Interviewer: The target is V-type ATP synthase subunit F from a Thermoprotei archaeon: MLVDMLASLAGKFKNKLYSIMAGGILKVVFIGDKDTVTAFRLIGIEGIVVNSPSEMESRLSEVIRERKDVGLILLSDYYATDLMERINELRLKFAIPAITIVPSRRSRGEFKVDYKEVIKSALGLKV

The starting minibinder is: SATIVFKFPPEKLSEFAEQLFPDLKKLPEELKRYIGLGILINFGLNAAGDPSDVDFEVDDDDTVYIRLKKEAAEEFEELLEALGLSDLYEVEED

Predicted starting complex, target first:
């Protein structure tokens, strides 16, 4: 019981926390539509272009599995809406990398973000 | 039945995001606050282990509150301390 609980805690964030404790700088990766990737690349954030929710899920899983240097994954809301249950499963499993859904250049012309809708989206798919 | 409340003012959300991920530095302030909230939602869900065991609230001033039972709150706080972020929030017992 205690050993199992300690192993669970270690598994939840050991793989990324070790990198931070060793003094490494964790990177940010954006996954989304081409226009938004282009915008993020201009300010120095690595981007992965996807063209469907299925492709986004595949590249998200790949980054989590293979990129030990990534601590934050930003997802375009254009495709991520179809993946919310999967995203929330990953959030429960891994504290790092954190997964945040951000507005894309394709979704809206508005910059304002409704924080209550963000919270509702993150929790409503689990209720 | 102790519930611990973590309080994040909106200005601390952007500071939290940038402090943890310097790559975000050039983003607009409101987007940094949004990303900071997203990271905290991720950490809160992970610490709770079940969405029904964490509560998120935003008040009219855009201050974010995260409510966790004591055991999950200890895990959440340990994560934030390990990341050097313990000075960016206030803690209350509910």
């Amino acid at each position: 019981m205690l050993v199992d609980m300690l192993a669970s805690l270690a598994g939840k964030f050991k793989n990324k926390l070790y990198s931070i404790m060793a003094g490494g700088i964790l990177k940010v990766v954006f996954i989304g539509d081409k226009d938004t990737v282009t915008a993020f690349r201009l300010i120095g954030i690595e981007g992965i272009v996807v063209n469907s929710p299925s492709e986004m899920e595949s590249r998200l899983s790949e980054v989590i599995r293979e990129r030990k240097d990534v601590g934050l994954i930003l997802l375009s809301d254009y495709y991520a809406t179809d993946l919310m249950e999967r995203i929330n499963e990953l959030r429960l499993k891994f504290a790092i990398p954190a997964i945040t859904i951000v507005p894309s250049r394709r979704s809206r012309g508005e910059f304002k973000v409704d924080y209550k809708e963000v919270i509702k989206s993150a929790l409503g798919l689990k209720v | 039945s102790a519930t611990i409340v973590f309080k994040f003012p909106p200005e601390k959300l952007s500071e939290f995001a940038e402090q943890l991920f310097p790559d975000l530095k050039k983003l607009p302030e409101e987007l940094k606050r949004y990303i900071g909230l997203g990271i905290l939602i991720n950490f809160g869900l992970n610490a709770a282990g079940d969405p029904s065991d964490v509560d998120f609230e935003v008040d009219d001033d855009d201050t974010v509150y995260i409510r966790l039972k004591k055991e999950a709150a200890e895990e959440f706080e340990e994560l934030l301390e390990a990341l050097g972020l313990s000075d960016l929030y206030e803690v209350e017992e509910d």

Designer: None of these binders has been made or tested, so every structure and outcome is a prediction.

Interviewer: The first mutant changes the binder's L to F at position 24 and E to R at 57. What happens?

Designer: L24, in a loop, packs against the target's V28 and L72, while E57, on a strand, grazes its I119. Predicted affinity falls. F24 also reaches target I45, but binder D23 and K26 lose contacts, so the ring may disturb the loop.

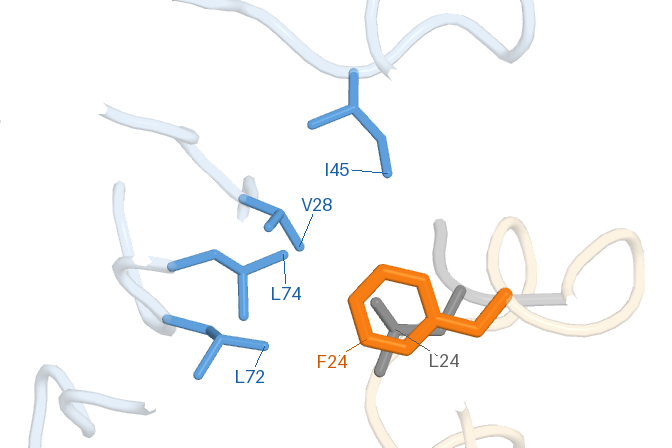
L to F at position 24 near target V28, I45 and L72, with the old side chain gray, the new one orange and the target blue. Only one of the repeated predictions is pictured each time, with dashes for its possible hydrogen bonds; some don't hold up in repeat predictions, and the text doesn't count them.

Interviewer: What about G to Q at position 38 and N to H at 42?

Designer: Both lie on the binder's second helix. G38 skims target I99 and T100; N42 touches R91 and A98 and hydrogen-bonds to the F94 and I99 backbone. Predicted affinity rises, making this the parent. Q38 packs on target T100 and bonds to the I101 backbone, and H42 adds a bond to the A95 backbone. Both plausibly help by satisfying exposed main-chain groups.

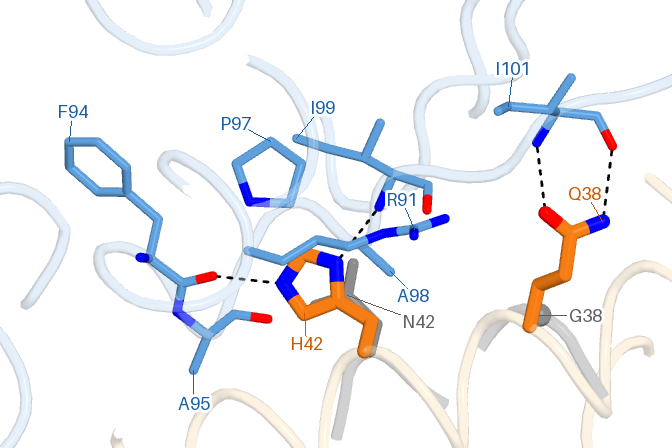
G to Q at position 38 and N to H at 42, with target R91, F94, A95, I99 and I101.

Interviewer: And R to K at position 33, with D to N at 62?

Designer: R33 brushes the target's Y115, and D62, on a strand, rests against it. Predicted affinity holds steady, and the parent stays. These conservative replacements touch Y115 much as before, although binder E30 loses target V113.

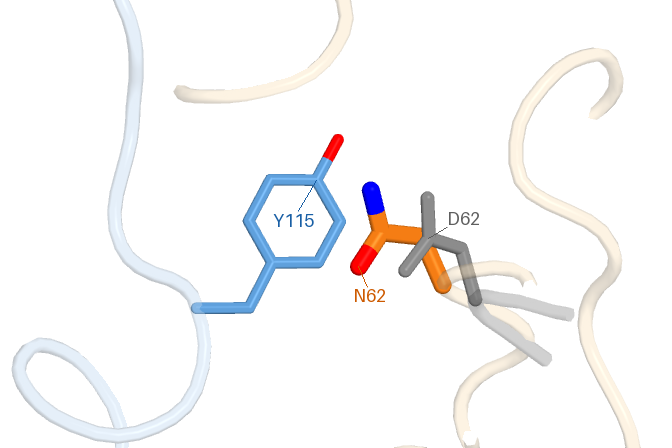
D to N at position 62, beside target Y115.

Interviewer: Take Y to Q at position 34, E to D at 57, V to A at 58 and D to N at 62.

Designer: Y34, on the second helix, contacts target P103, F111, V113 and V118. E57 grazes I119, while V58 and D62 lean on Y115. The mutant is predicted to improve binding and becomes the parent. Q34 hydrogen-bonds to the target's K112 backbone, N62 to the V113 and Y115 backbone, and binder E30 to Y115. A58 adds target K116, which D57 skims. Smaller side chains may let this stretch settle against polar partners, though no substitution can claim the credit alone.

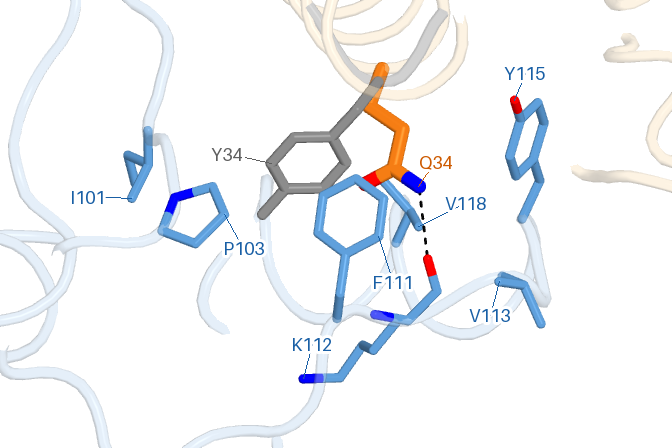
Y to Q at position 34, among target F111, K112, Y115 and V118.

Interviewer: How about R to M at position 33, I to W at 41, A to E at 47 and D to V at 57?

Designer: I41, on the second helix, packs on target I119 and L123, and A47 makes a backbone bond with K12. R33 and D57 make only glancing contacts. There is a predicted loss. M33 gains target Y115 and E47 meets F13, but W41 trades I119 for R91, and binder E30 and Q34 lose their hydrogen bonds. Tryptophan may be too bulky here.

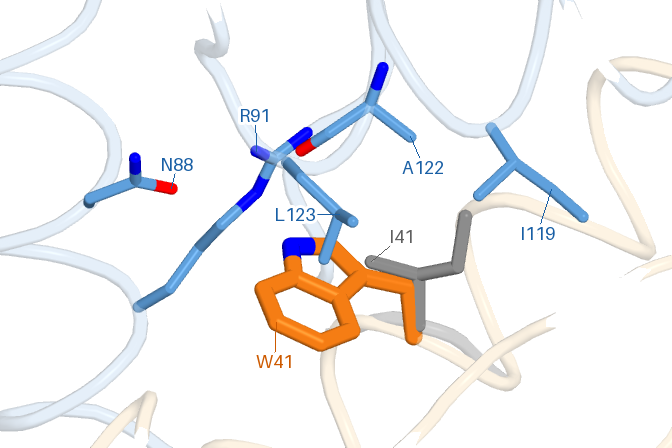
I to W at position 41, near target R91, I119 and L123.

Interviewer: What of A to S at position 58 and L to M at 79?

Designer: A58 sits against target Y115 and K116; L79, on the third helix, just reaches K16. Predicted affinity is essentially unchanged, so the parent remains. S58 bonds to the target's K116 backbone and M79 meets F13, yet the extra contacts bring no evident benefit.

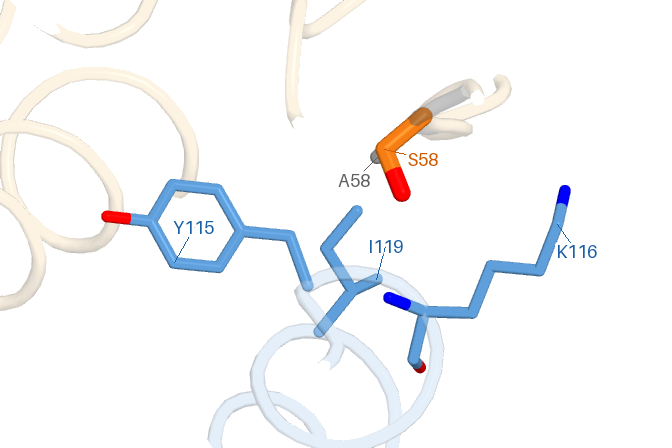
A to S at position 58, with target Y115 and K116.

Interviewer: Suppose F goes to L at position 21, and Q to W at 38.

Designer: F21, in the loop, covers target L26, V28, G71 and L72; Q38 holds the I101 backbone. Predicted affinity falls steeply. L21 keeps the same partners. W38 spreads to target R91 and S121 but loses the backbone bond, which extra surface apparently cannot replace.

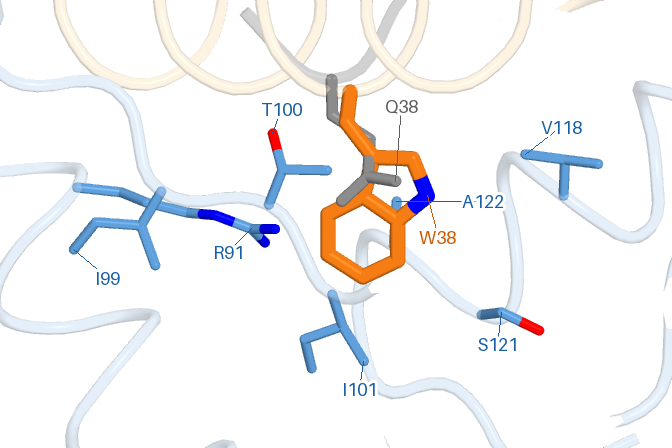
Q to W at position 38, among target R91, T100, I101 and S121.

Interviewer: And F to L at position 21 with A to Y at 58?

Designer: F21 covers that same hydrophobic patch, and A58 adjoins target Y115 and K116. The pair is predicted to impair binding. Y58 reaches target I119, but binder E30 and Q34 lose their hydrogen bonds, perhaps through crowding. L21 retains its contacts, though it may contribute.

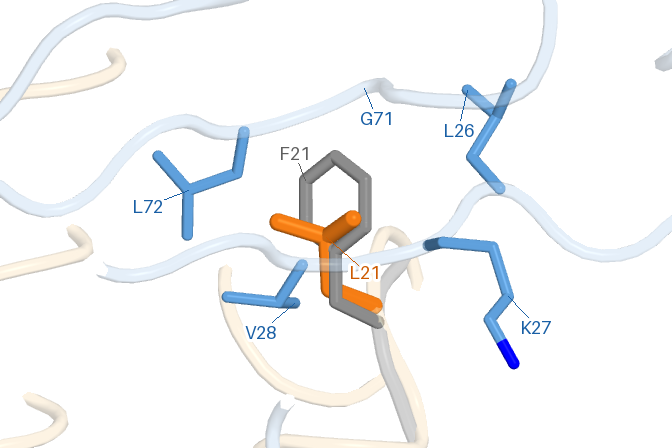
F to L at position 21, facing target L26, V28, G71 and L72.

Interviewer: Consider L to I at position 31, R to N at 33, F to V at 43 and A to M at 58.

Designer: On the second helix, L31 touches target V102, R33 brushes Y115 and F43 meets I96. A58 adjoins Y115 and K116. Predicted affinity decreases. I31 moves to target P103 and F111, N33 bonds to Y115, and V43 loses contact. M58 adds I119, but binder E30 and Q34 stop packing on Y115, again suggesting crowding.

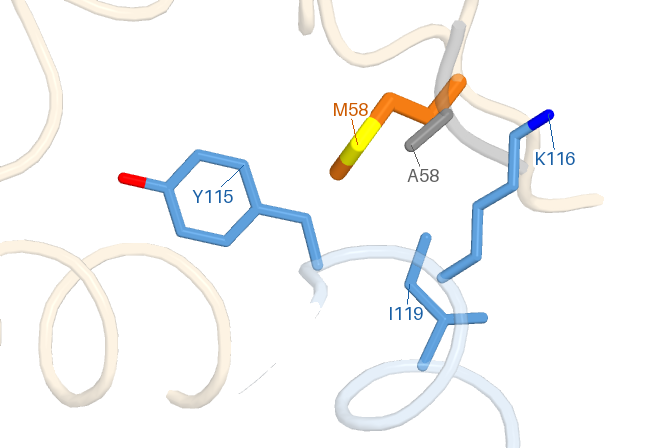
A to M at position 58, beside target Y115, K116 and I119.

Interviewer: What comes of L to F at position 31, R to S at 33, A to S at 58 and V to E at 64?

Designer: L31 rests on target V102, A58 on Y115 and K116, and R33 and V64 skim Y115. The result is a predicted loss. F31 adds target P103 and F111, and E64 forms a salt bridge with K116. However, both serines make little or no contact, and binder Q34 loses target K112 and V118, which may outweigh those additions.

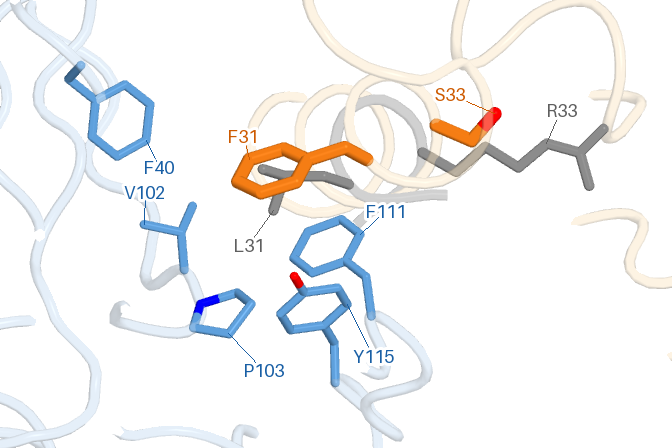
L to F at position 31 and R to S at 33, near target V102, F111 and Y115.

Interviewer: How about D to N at position 23, P to A at 51, A to Y at 58 and L to K at 79?

Designer: Loop residues D23 and P51 touch target V28 and L92, respectively. A58 meets Y115 and K116, and L79 grazes K16. Predicted affinity drops. N23 and A51 keep only faint contacts, while K79 finds target F13 and L17. With Y58, binder E30 again loses Y115, so bulk may be part of the cause.

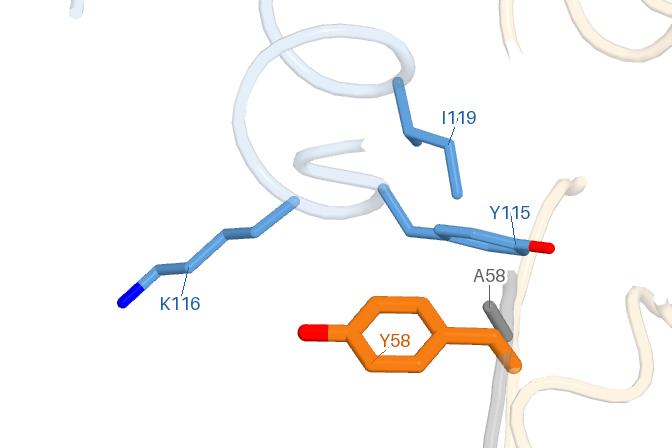
A to Y at position 58, with target Y115 and K116.

Interviewer: And F to M at position 21, with K to Y at 26?

Designer: F21 covers the patch around target V28, and K26 lies against I43. Predicted affinity stays level, and the parent is kept. Y26 makes no lasting contact, while M21 retains all of phenylalanine's partners, suggesting that a long, flexible hydrophobic chain can serve.

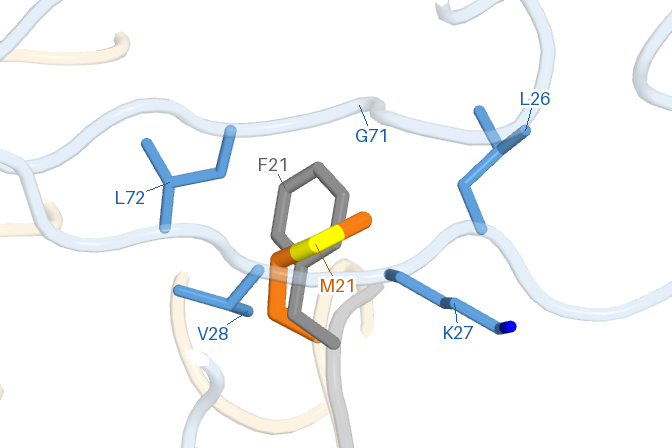
F to M at position 21, against target L26, V28 and L72.

Interviewer: Take P to I at position 22, E to I at 30, F to K at 43 and V to K at 64.

Designer: P22 touches target I25, F43 touches I96 and V64 skims Y115. E30, on the second helix, packs on F111 and bonds to Y115. There is a large predicted loss. The binder shifts, and of the new residues only K43 holds contact, bonding to the target's A95 backbone. Isoleucine cannot replace glutamate's hydrogen bond, one possible cause.

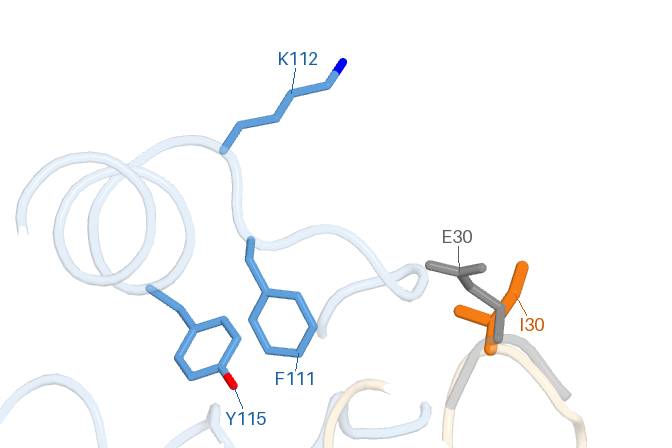
E to I at position 30, near target F111 and Y115.

Interviewer: What about Q to E at position 34, L to V at 37, L to H at 45 and E to W at 78?

Designer: Q34 bonds to the target's K112 backbone and packs on F111, Y115 and V118. L37 spans Y115, V118 and I119, L45 meets R91 and L123, and E78 pairs with K16. Together they are predicted to impair binding. E34 gains a salt bridge to target K112 but loses F111 and Y115. V37 loses I119, H45 moves to L92, and W78 exchanges its salt bridge for hydrophobic contacts. Thinner packing along the second helix may be responsible.

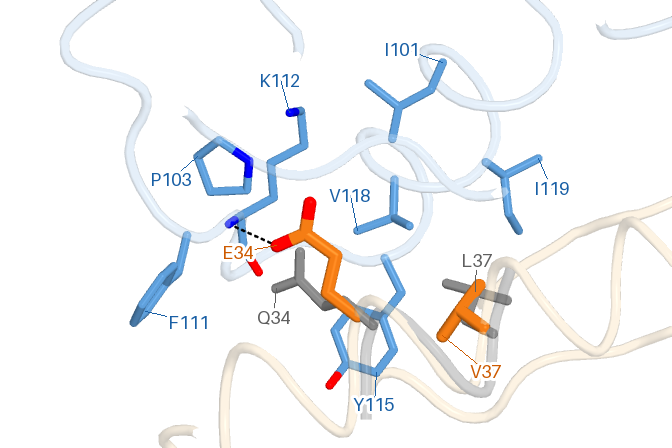
Q to E at position 34 and L to V at 37, with target K112, Y115 and I119.

Interviewer: And E to F at position 30, with I to K at 39?

Designer: E30 engages target F111 and Y115, while I39 nestles against L72 and A98. Predicted affinity decreases sharply. The binder moves, leaving F30 on target G109 and K39 hardly reaching A98. Losing a hydrogen bond and putting charge on a hydrophobic patch could both contribute.

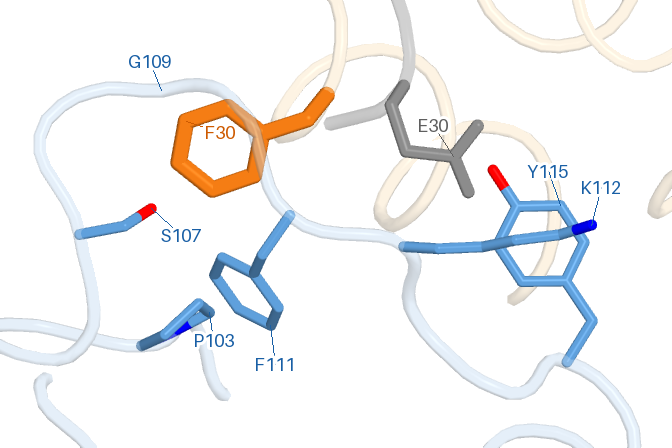
E to F at position 30, near target G109, F111 and Y115.

Interviewer: Suppose F goes to V at position 21, H to N at 42, N to A at 46 and N to G at 62.

Designer: F21 covers its hydrophobic patch. The others bond to target backbone: H42 at F94, A95 and I99, N46 at R91 and L92, and N62 at V113 and Y115. Predicted affinity plunges. V21 loses target G71 and L72, N42 keeps only the A95 bond, and A46 and G62 scarcely make contact. Several anchors probably weaken at once.

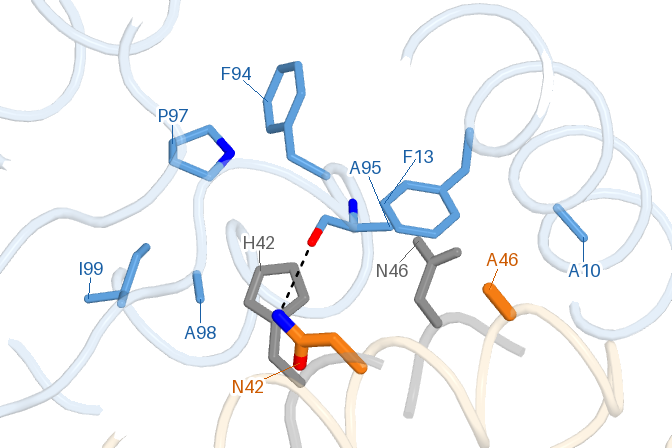
H to N at position 42 and N to A at 46, near target F13, F94, A95 and I99.

Interviewer: Which design comes out best?

Designer: The fourth mutant, carrying Q34, Q38, H42, D57, A58 and N62, with a large predicted gain over the start: SATIVFKFPPEKLSEFAEQLFPDLKKLPEELKRQIGLQILIHFGLNAAGDPSDVDFDADDDNTVYIRLKKEAAEEFEELLEALGLSDLYEVEED

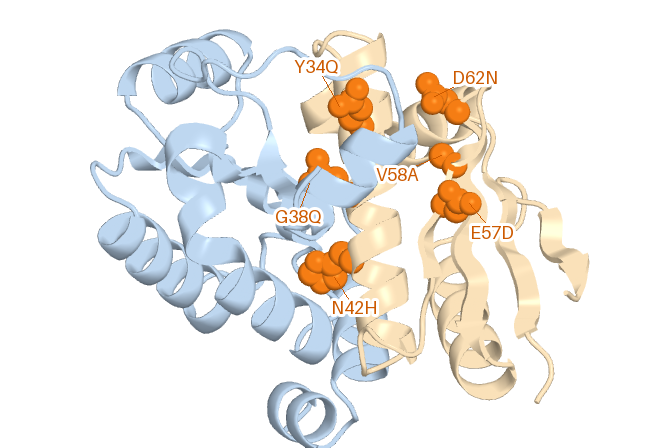
The final complex, target pale blue and binder pale orange, with changed side chains as orange spheres.

Interviewer: What does this target want from a binder?

Designer: The predictions favor polar side chains that reach its backbone, the binder's Q34, Q38, H42, N46 and N62, along with E30 for the target's Y115. Around these, they favor hydrophobic packing: binder F21 or M21, L24 and I39 near target L72, and binder L37, I41 and L45 along the target helix bearing I119 and L123. Position 58 does best small, as alanine or serine.

Since substitutions came in groups, individual blame is uncertain. Still, the predictions argue against tryptophan at 38 or 41, bulk at 58, charge at 39, hydrophobic residues at 30, and trading backbone hydrogen bonds for extra surface.